# Changes to a minibinder against cytidine deaminase

The target was a cytidine deaminase from Bacillota.

Target sequence: MNVNTIIEKEDIPVQELVRSALEARKKAYAPYSGYMVGAAVLTNELRIYTGCNIENASYSPSICAERTAVSKAVSEGKRRFKAIAVAGGPKGEEISQYAYPCGVCRQVLREFADPDEFIVIVARSGRDFKMHLLKELLPESFGPDNLKT

Starting binder sequence: MSLFERLRERVEGYNPMEVRLFVLSVAWDVRQEGKEEGMSDEEIEEIVRELKEIRDQILREMQ

Here is the predicted structure of the unmutated complex.
């Protein structure tokens, strides 16, 4: 199934997710890099959770926007997701590039989502975004089903 | 103006994907507002179904 079919079948509110990610980006704590990222994840219950990146001086404890959003949702008992929107760019500038989830964040999403159906939206603005299936960003993936025998 | 005519006017100049995205946004708003106003799930989904029929009609006119 392609992205266009899935977003309509699942009634995914693409523009609300993009708007929420863009708003969440404004709240990022990125004093070291100045690179501000926001994310909005949609649960199966049609709830939107947002997150922003949270940097740490030691870098290793930094938390990406996607993980922040997913952690909030999971902490409220949500376990299955339909889509995520991500927007990122330097503080104080118009976003000029599409900020794709990194490998760690893609693996975190894989834990709670079907890669054949989960929509990843990367946005520069409310009217400039691209949509992908998670599987297109994961050439080969390990997920919870790999632990079942 | 009918709901169809209002939606057609609102999406004037949109390409087909923009029409689809706009209708998804309206459906989201209907569900959120309908729940806040105490509408039943059946009432909400009937409105959403009508929106999707209108979307399909608009898209057919563009093709």
């Amino acid at each position: 199934m392609n992205v266009n079919t899935i977003i309509e079948k699942e009634d995914i509110p693409v523009q609300e997710l993009v708007r929420s990610a863009l708003e969440a980006r404004k709240k990022a704590y990125a004093p070291y890099s100045g690179y501000m990222v926001g994310a909005a994840v949609l649960t199966n219950e049609l709830r939107i959770y947002t997150g922003c990146n949270i940097e740490n001086a030691s870098y290793s404890p930094s938390i990406c926007a996607e993980r922040t959003a997913v952690s909030k949702a999971v902490s409220e008992g949500k376990r299955r997701f339909k889509a995520i929107a991500v927007a990122g760019g330097p503080k104080g500038e118009e976003i000029s590039q599409y900020a794709y989830p990194c490998g760690v964040c893609r693996q975190v999403l894989r834990e709670f989502a079907d890669p054949d159906e989960f929509i990843v939206i990367v946005a520069r603005s409310g009217r400039d975004f691209k949509m992908h299936l998670l599987k297109e960003l994961l050439p080969e993936s390990f997920g919870p089903d790999n632990l079942k025998t | 103006m009918s709901l169809f005519e209002r939606l057609r006017e609102r999406v004037e100049g949109y390409n087909p994907m923009e029409v689809r995205l706009f209708v998804l946004s309206v459906a989201w708003d209907v569900r959120q507002e309908g729940k806040e106003e105490g509408m039943s799930d059946e009432e909400i989904e009937e409105i959403v179904r009508e929106l999707k029929e209108i979307r399909d009609q608009i898209l057919r006119e563009m093709q």

All structures here were modeled, and every effect on binding is a prediction drawn from them rather than a measurement.

## The middle of the binder's second helix

Trial 1 changed leucine 21 to lysine. The variant was predicted to bind the target far less tightly than the parent sequence. Binder Leu21 had rested against the target's Val14, Gln15 and Phe129, whereas the lysine variant could not be placed reliably on the target. Valine and phenylalanine offer a greasy surface with nothing to neutralize a charge, so lysine probably suited the site poorly. The change was dropped.

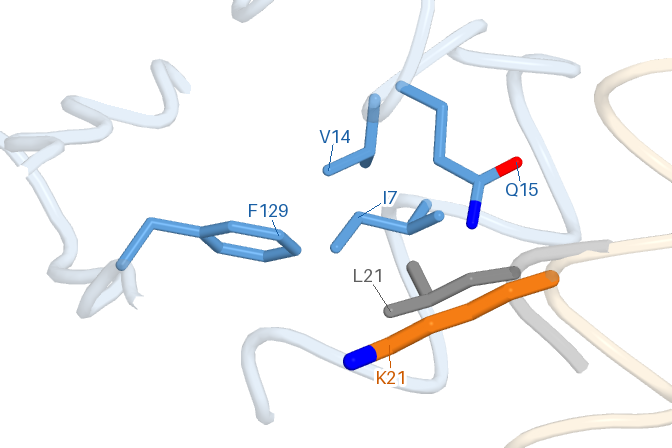
Leucine 21 to lysine beside target Ile7, Val14, Gln15 and Phe129, with the old side chain in gray, the new one in orange and target residues in blue. Here and below, any dashes link polar atoms that lie close in one sampled model; only those that persist from model to model count as bonds in the text.

Trial 2 changed tryptophan 28 to valine. With valine in the binder, predicted affinity fell steeply. The tryptophan had covered a broad patch of the target, spanning Pro13, Glu16 and the strand residues Leu42, Leu46 and Ile48. No dependable complex emerged without it. Valine is also hydrophobic, but was presumably much too small to replace the flat indole ring, and Trp28 stayed.

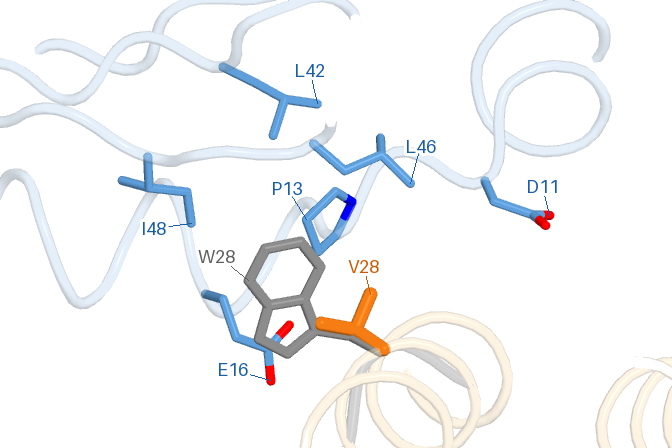
Tryptophan 28 to valine, laid onto the parent's pose, with target Pro13, Glu16, Leu42, Leu46 and Ile48.

Trial 3 changed serine 25 to aspartate. Modeled engagement of the target intensified. The serine had made a hydrogen bond to target Glu16. The aspartate bonded to that residue's backbone and added a salt bridge to target Arg19. It also brought a negative charge close to the Glu16 side chain, but the new ion pair and backbone bond apparently outweighed the repulsion. This variant became the parent sequence.

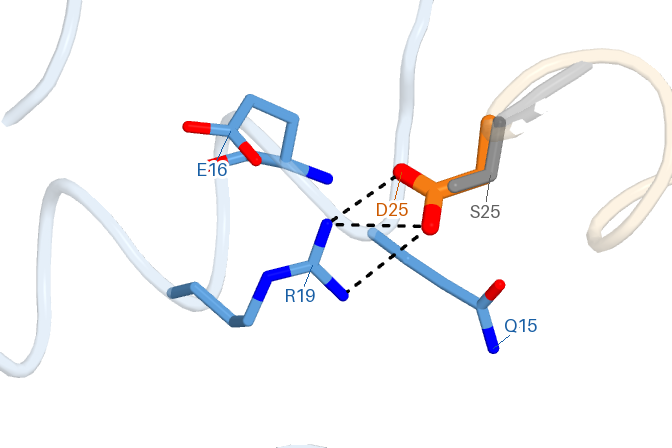
Serine 25 to aspartate, with target Gln15, Glu16 and Arg19.

## Around the target's Asp11

Trial 4 combined alanine 27 to isoleucine, glutamine 32 to arginine and arginine 49 to glutamate. Predicted binding improved. Binder Ala27 had made no lasting contact, while the larger isoleucine reached target Asp11. Gln32 had only grazed target Leu46, and its replacement found no steady partner. Position 49, in the third helix, had none before or after.

Elsewhere, binder Arg55 settled against target Glu8, with which it already formed a salt bridge, and binder Asp29 no longer sat close to the like charge of target Glu16. Closer packing and less repulsion could both have helped, though no single change could be credited. All three were carried forward.

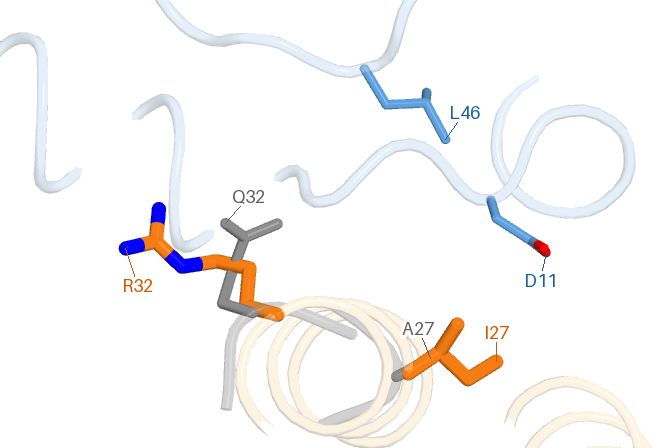
Alanine 27 to isoleucine and glutamine 32 to arginine, with target Asp11 and Leu46.

Trial 5 changed lysine 52 to arginine in the third helix. The resulting complex was predicted to be about as tight as the parent's. Both side chains formed a salt bridge with target Asp11, suggesting that either positive group could serve. Binder Arg31 stopped nestling against Asp11 but kept its own salt bridge to it. The parent sequence retained lysine.

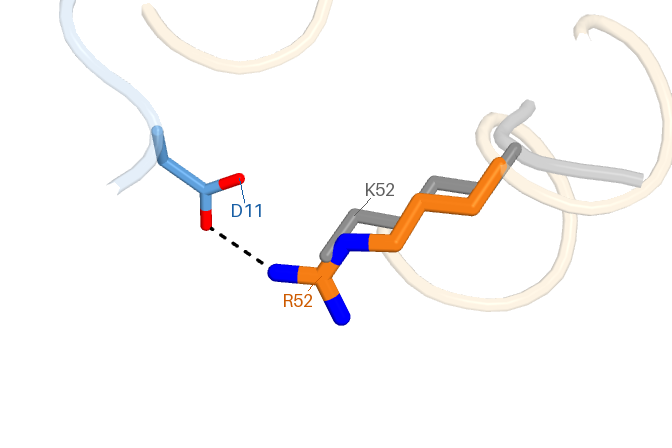
Lysine 52 to arginine, with target Asp11.

## The face meeting the target's N-terminal region

Trial 6 made four changes: methionine 17 to threonine, leucine 21 to tryptophan, leucine 24 to valine and lysine 52 to tyrosine. With these in place, computed affinity dropped sharply. In the parent, Met17 had touched target Asn4, Leu24 had lain across target Ile7, Glu8 and Asp11, and Leu21 had occupied the site by Phe129. The variant gave no trustworthy binding arrangement. Tryptophan may have crowded its site, threonine and valine may have fallen short of theirs, and tyrosine lacked the charge to pair with Asp11. The set was discarded.

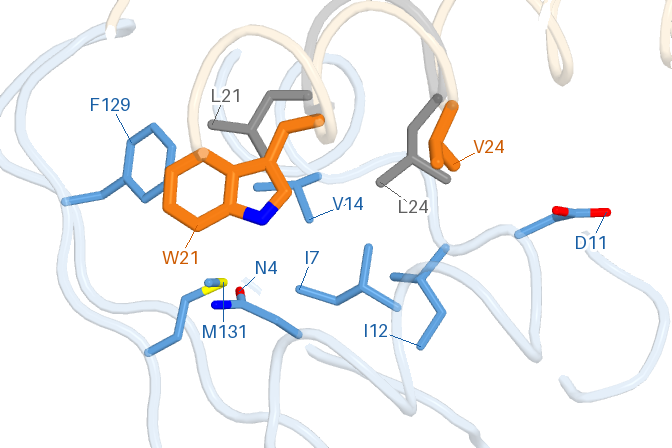
Leucine 21 to tryptophan and leucine 24 to valine, with target Ile7, Asp11, Ile12, Val14 and Phe129.

Trial 7 changed leucine 21 to isoleucine, phenylalanine 22 to histidine and isoleucine 27 to histidine. Predicted engagement waned greatly. Binder Phe22 had only brushed target Gln15, but Leu21 and Ile27 had both made steady contacts, and the variant's position on the target was uncertain. Isoleucine matches leucine in size but branches nearer the backbone, so shape may have mattered at position 21. The two more polar histidines could equally have been responsible. None of the changes was kept.

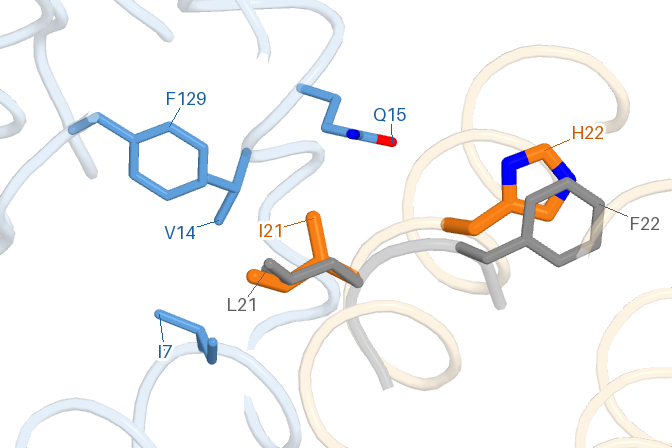
Leucine 21 to isoleucine and phenylalanine 22 to histidine, with target Ile7, Val14, Gln15 and Phe129.

## Charged positions facing Glu8, Asp11 and Arg19

Trial 8 changed arginine 20 to lysine, aspartate 25 to leucine, arginine 31 to asparagine and arginine 55 to tyrosine. Binding was predicted to suffer badly. Each original residue had formed a salt bridge: Arg20 and Arg55 with target Glu8, Arg31 with target Asp11, and Asp25 with target Arg19. Only position 20 remained charged, and no convincing complex was found. Losing so much charge pairing at once was a likely cause, and the parent sequence stood.

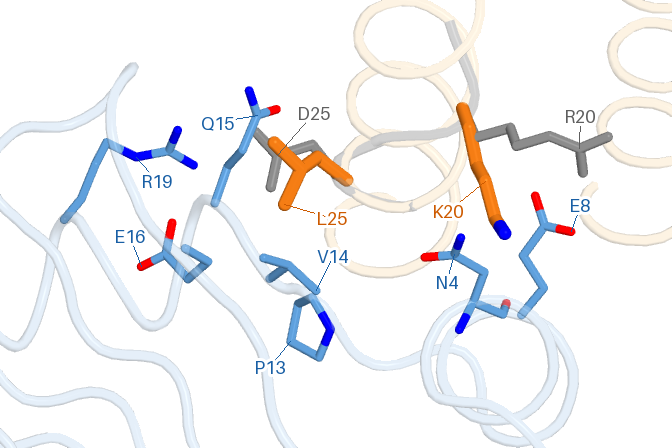
Aspartate 25 to leucine and arginine 20 to lysine, laid onto the parent's pose, with target Glu8, Gln15, Glu16 and Arg19.

Trial 9 changed phenylalanine 22 to asparagine, aspartate 25 to histidine and lysine 52 to arginine. This variant was expected to bind much more weakly than the parent sequence. It had no reliable placement from which to read new contacts. Since arginine at 52 had been tolerated alone, suspicion fell on the other two changes. Histidine could not offer target Arg19 a negative charge, and asparagine, which favors helices poorly, may have unsettled the second helix. The variant was set aside.

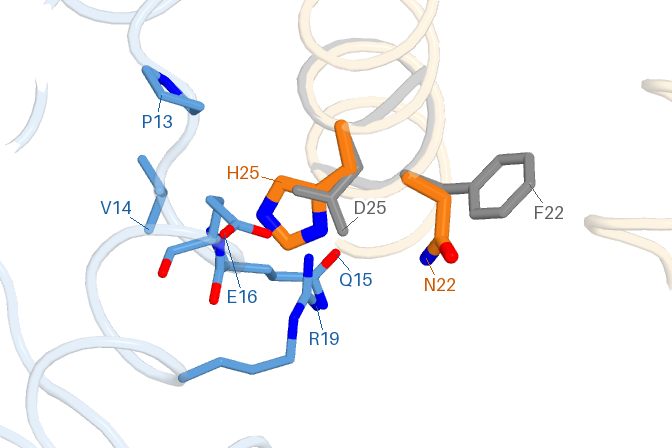
Aspartate 25 to histidine and phenylalanine 22 to asparagine, laid onto the parent's pose, with target Gln15, Glu16 and Arg19.

Trial 10 changed arginine 20 to proline, aspartate 25 to asparagine, arginine 31 to aspartate and arginine 55 to tyrosine. Once they were introduced, predicted affinity plunged. The charged partners of target Glu8 and Arg19 were gone, and the binder's location could not be established. Proline tends to disrupt a helix, and aspartate at 31 would have faced the like charge of target Asp11. With so many liabilities, the trial said little about the milder change at 25. All four were rejected.

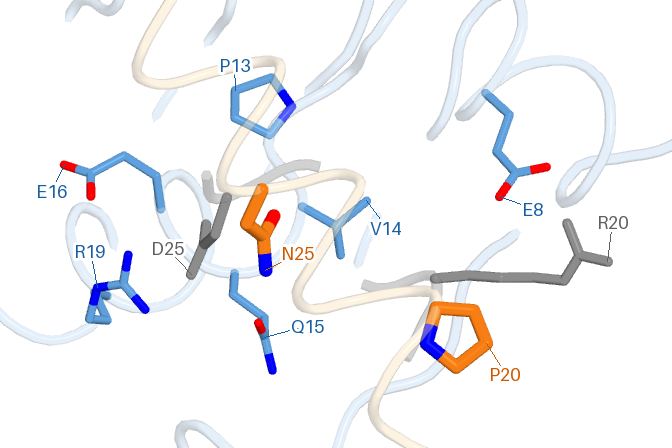
Aspartate 25 to asparagine and arginine 20 to proline, laid onto the parent's pose, with target Glu8, Glu16 and Arg19.

## Along the length of the second helix

Trial 11 changed lysine 35 to methionine. Modeled engagement persisted essentially unchanged. Neither side chain made steady contact with the target, which probably explained why removing the charge mattered so little. Lys35 remained in the parent sequence.

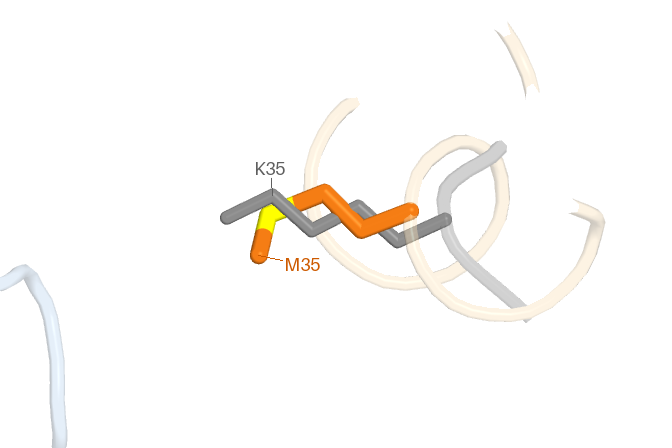
Lysine 35 to methionine, with no target residue near enough to be drawn.

Trial 12 changed arginine 20 to alanine, leucine 24 to phenylalanine, aspartate 25 to glutamine and isoleucine 27 to lysine. Predicted binding suffered heavily. Alanine and glutamine could not reproduce the salt bridges to target Glu8 and Arg19, and phenylalanine may have fitted poorly where Leu24 had met target Ile7. Lysine at 27 might in principle have paired with target Asp11, but the modeling produced no credible complex in which to check. These changes were not adopted.

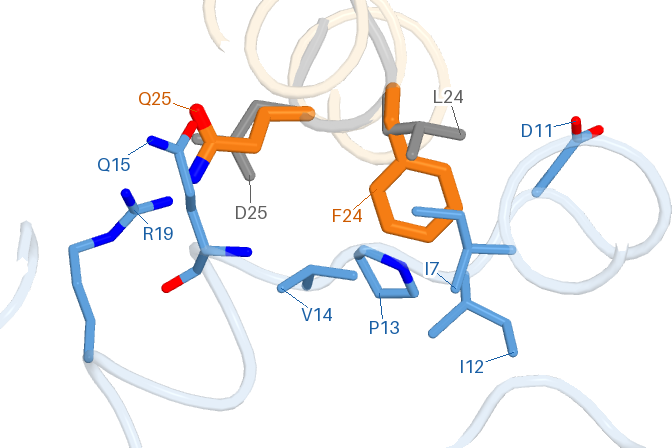
Leucine 24 to phenylalanine and aspartate 25 to glutamine, laid onto the parent's pose, with target Ile7, Asp11, Gln15 and Arg19.

Trial 13 changed aspartate 29 to methionine. The variant was predicted to bind about as tightly as the parent sequence. Binder Asp29 had been near target Glu16 in the starting design, but that proximity had disappeared in trial 4, so there was presumably little repulsion left to relieve. Methionine gained no lasting contact, and aspartate was retained.

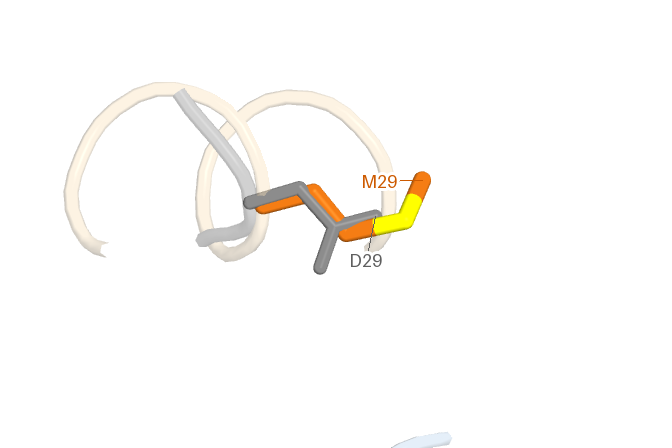
Aspartate 29 to methionine, with no target residue within drawing distance.

Trial 14 changed methionine 17 to alanine, arginine 20 to lysine and leucine 24 to phenylalanine. With this trio, expected affinity fell a long way. The parent's residues had lined up against target Asn4, Ile7, Glu8 and Asp11, while the variant found no well-defined fit. Lysine preserved the charge at 20, so the loss may have reflected side-chain shape, through less reach at 17, more bulk at 24 or the missing guanidinium group at 20. The parent sequence was kept.

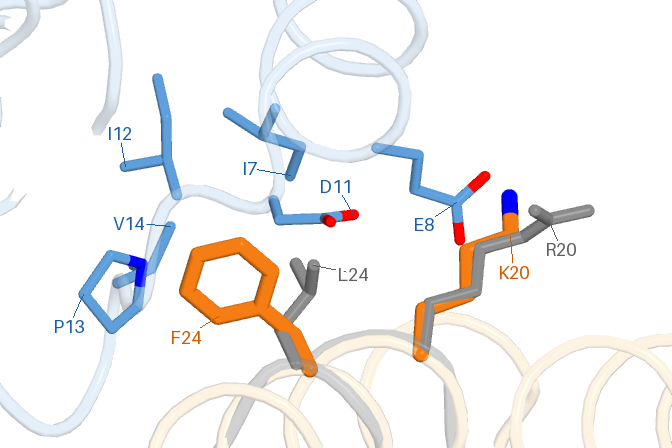
Leucine 24 to phenylalanine and arginine 20 to lysine, laid onto the parent's pose, with target Ile7, Glu8, Asp11 and Ile12.

## The second helix and its flanking segments

Trial 15 changed asparagine 15 to threonine, proline 16 to aspartate, isoleucine 47 to arginine and lysine 52 to arginine. Predicted engagement intensified. Binder positions 15 and 16, where a loop entered the second helix, made no steady target contact before or after, and neither did position 47 in the third helix. Arg52 kept the salt bridge to target Asp11, and Arg31 again lost its close packing there, just as in trial 5.

The contacts did not explain the gain. Threonine and aspartate often stabilize the start of a helix, so an effect on the binder's own fold was possible but untested. All four changes entered the parent sequence.

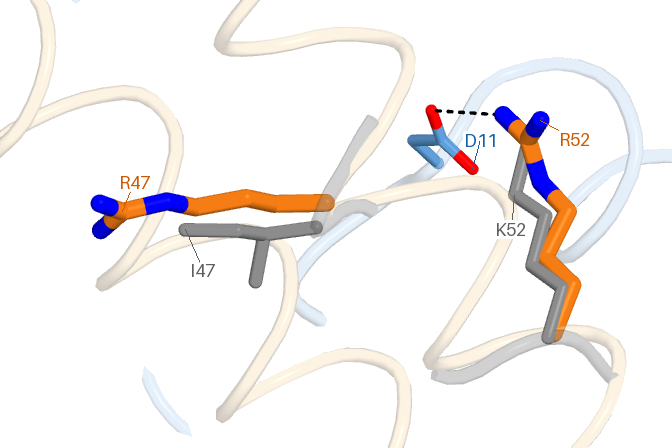
Lysine 52 to arginine and isoleucine 47 to arginine, with target Asp11.

Trial 16 changed leucine 21 to isoleucine, phenylalanine 22 to asparagine, leucine 24 to aspartate and arginine 55 to lysine. Computed binding deteriorated severely. The two leucines had supplied nonpolar contact with target Ile7, Val14 and Phe129, and the variant could not be positioned with any certainty. Aspartate at 24 would have put a negative charge beside target Glu8 and Asp11, a plausible cause that could not be separated from the other changes. The set was dropped.

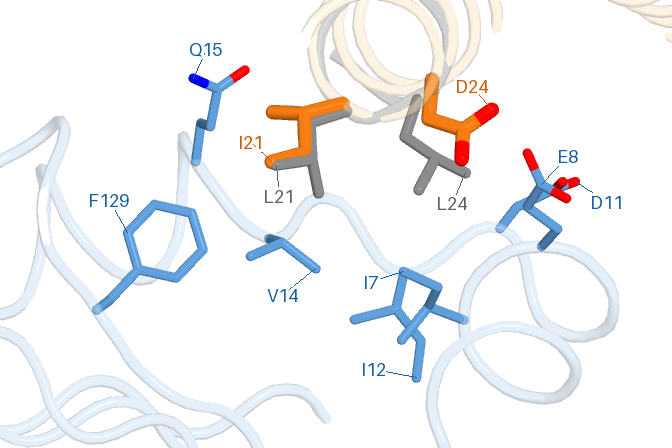
Leucine 21 to isoleucine and leucine 24 to aspartate, laid onto the parent's pose, with target Ile7, Glu8, Asp11, Val14 and Phe129.

## The whole interface

The best design came from trial 15 and also carried the changes from trials 3 and 4. It was predicted to bind far better than the starting binder, and its interface was modeled with confidence.

Final binder sequence: MSLFERLRERVEGYTDMEVRLFVLDVIWDVRREGKEEGMSDEEIEERVEELREIRDQILREMQ

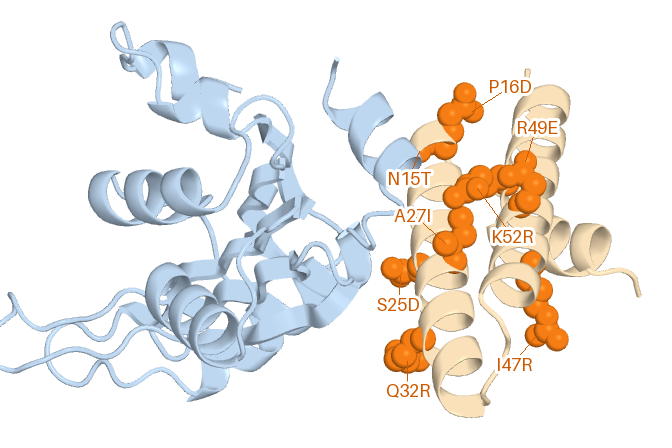
The final complex, with the target in pale blue, the binder in pale orange and side chains that differ from the start as orange spheres.

The predictions favored a hydrophobic stripe along the binder's second helix. It needed a large aromatic such as Trp28 over target Pro13, Leu42, Leu46 and Ile48, and a nonpolar side chain such as Leu21 against target Val14 and Phe129. Leu24 by target Ile7, Met17 by target Asn4 and Ile27 by target Asp11 extended the stripe, although these positions were never changed alone.

Around it, the predictions favored complementary charges: Arg20 and Arg55 for target Glu8, Arg31 and either lysine or arginine at 52 for target Asp11, and Asp25 for target Arg19 and the Glu16 backbone. Binder positions 29 and 35 each tolerated methionine with no predicted gain. The clearest things to avoid were shrinking Trp28 and putting lysine at 21. Combinations that reshaped either leucine or stripped away salt bridges were also consistently predicted to bind far more weakly.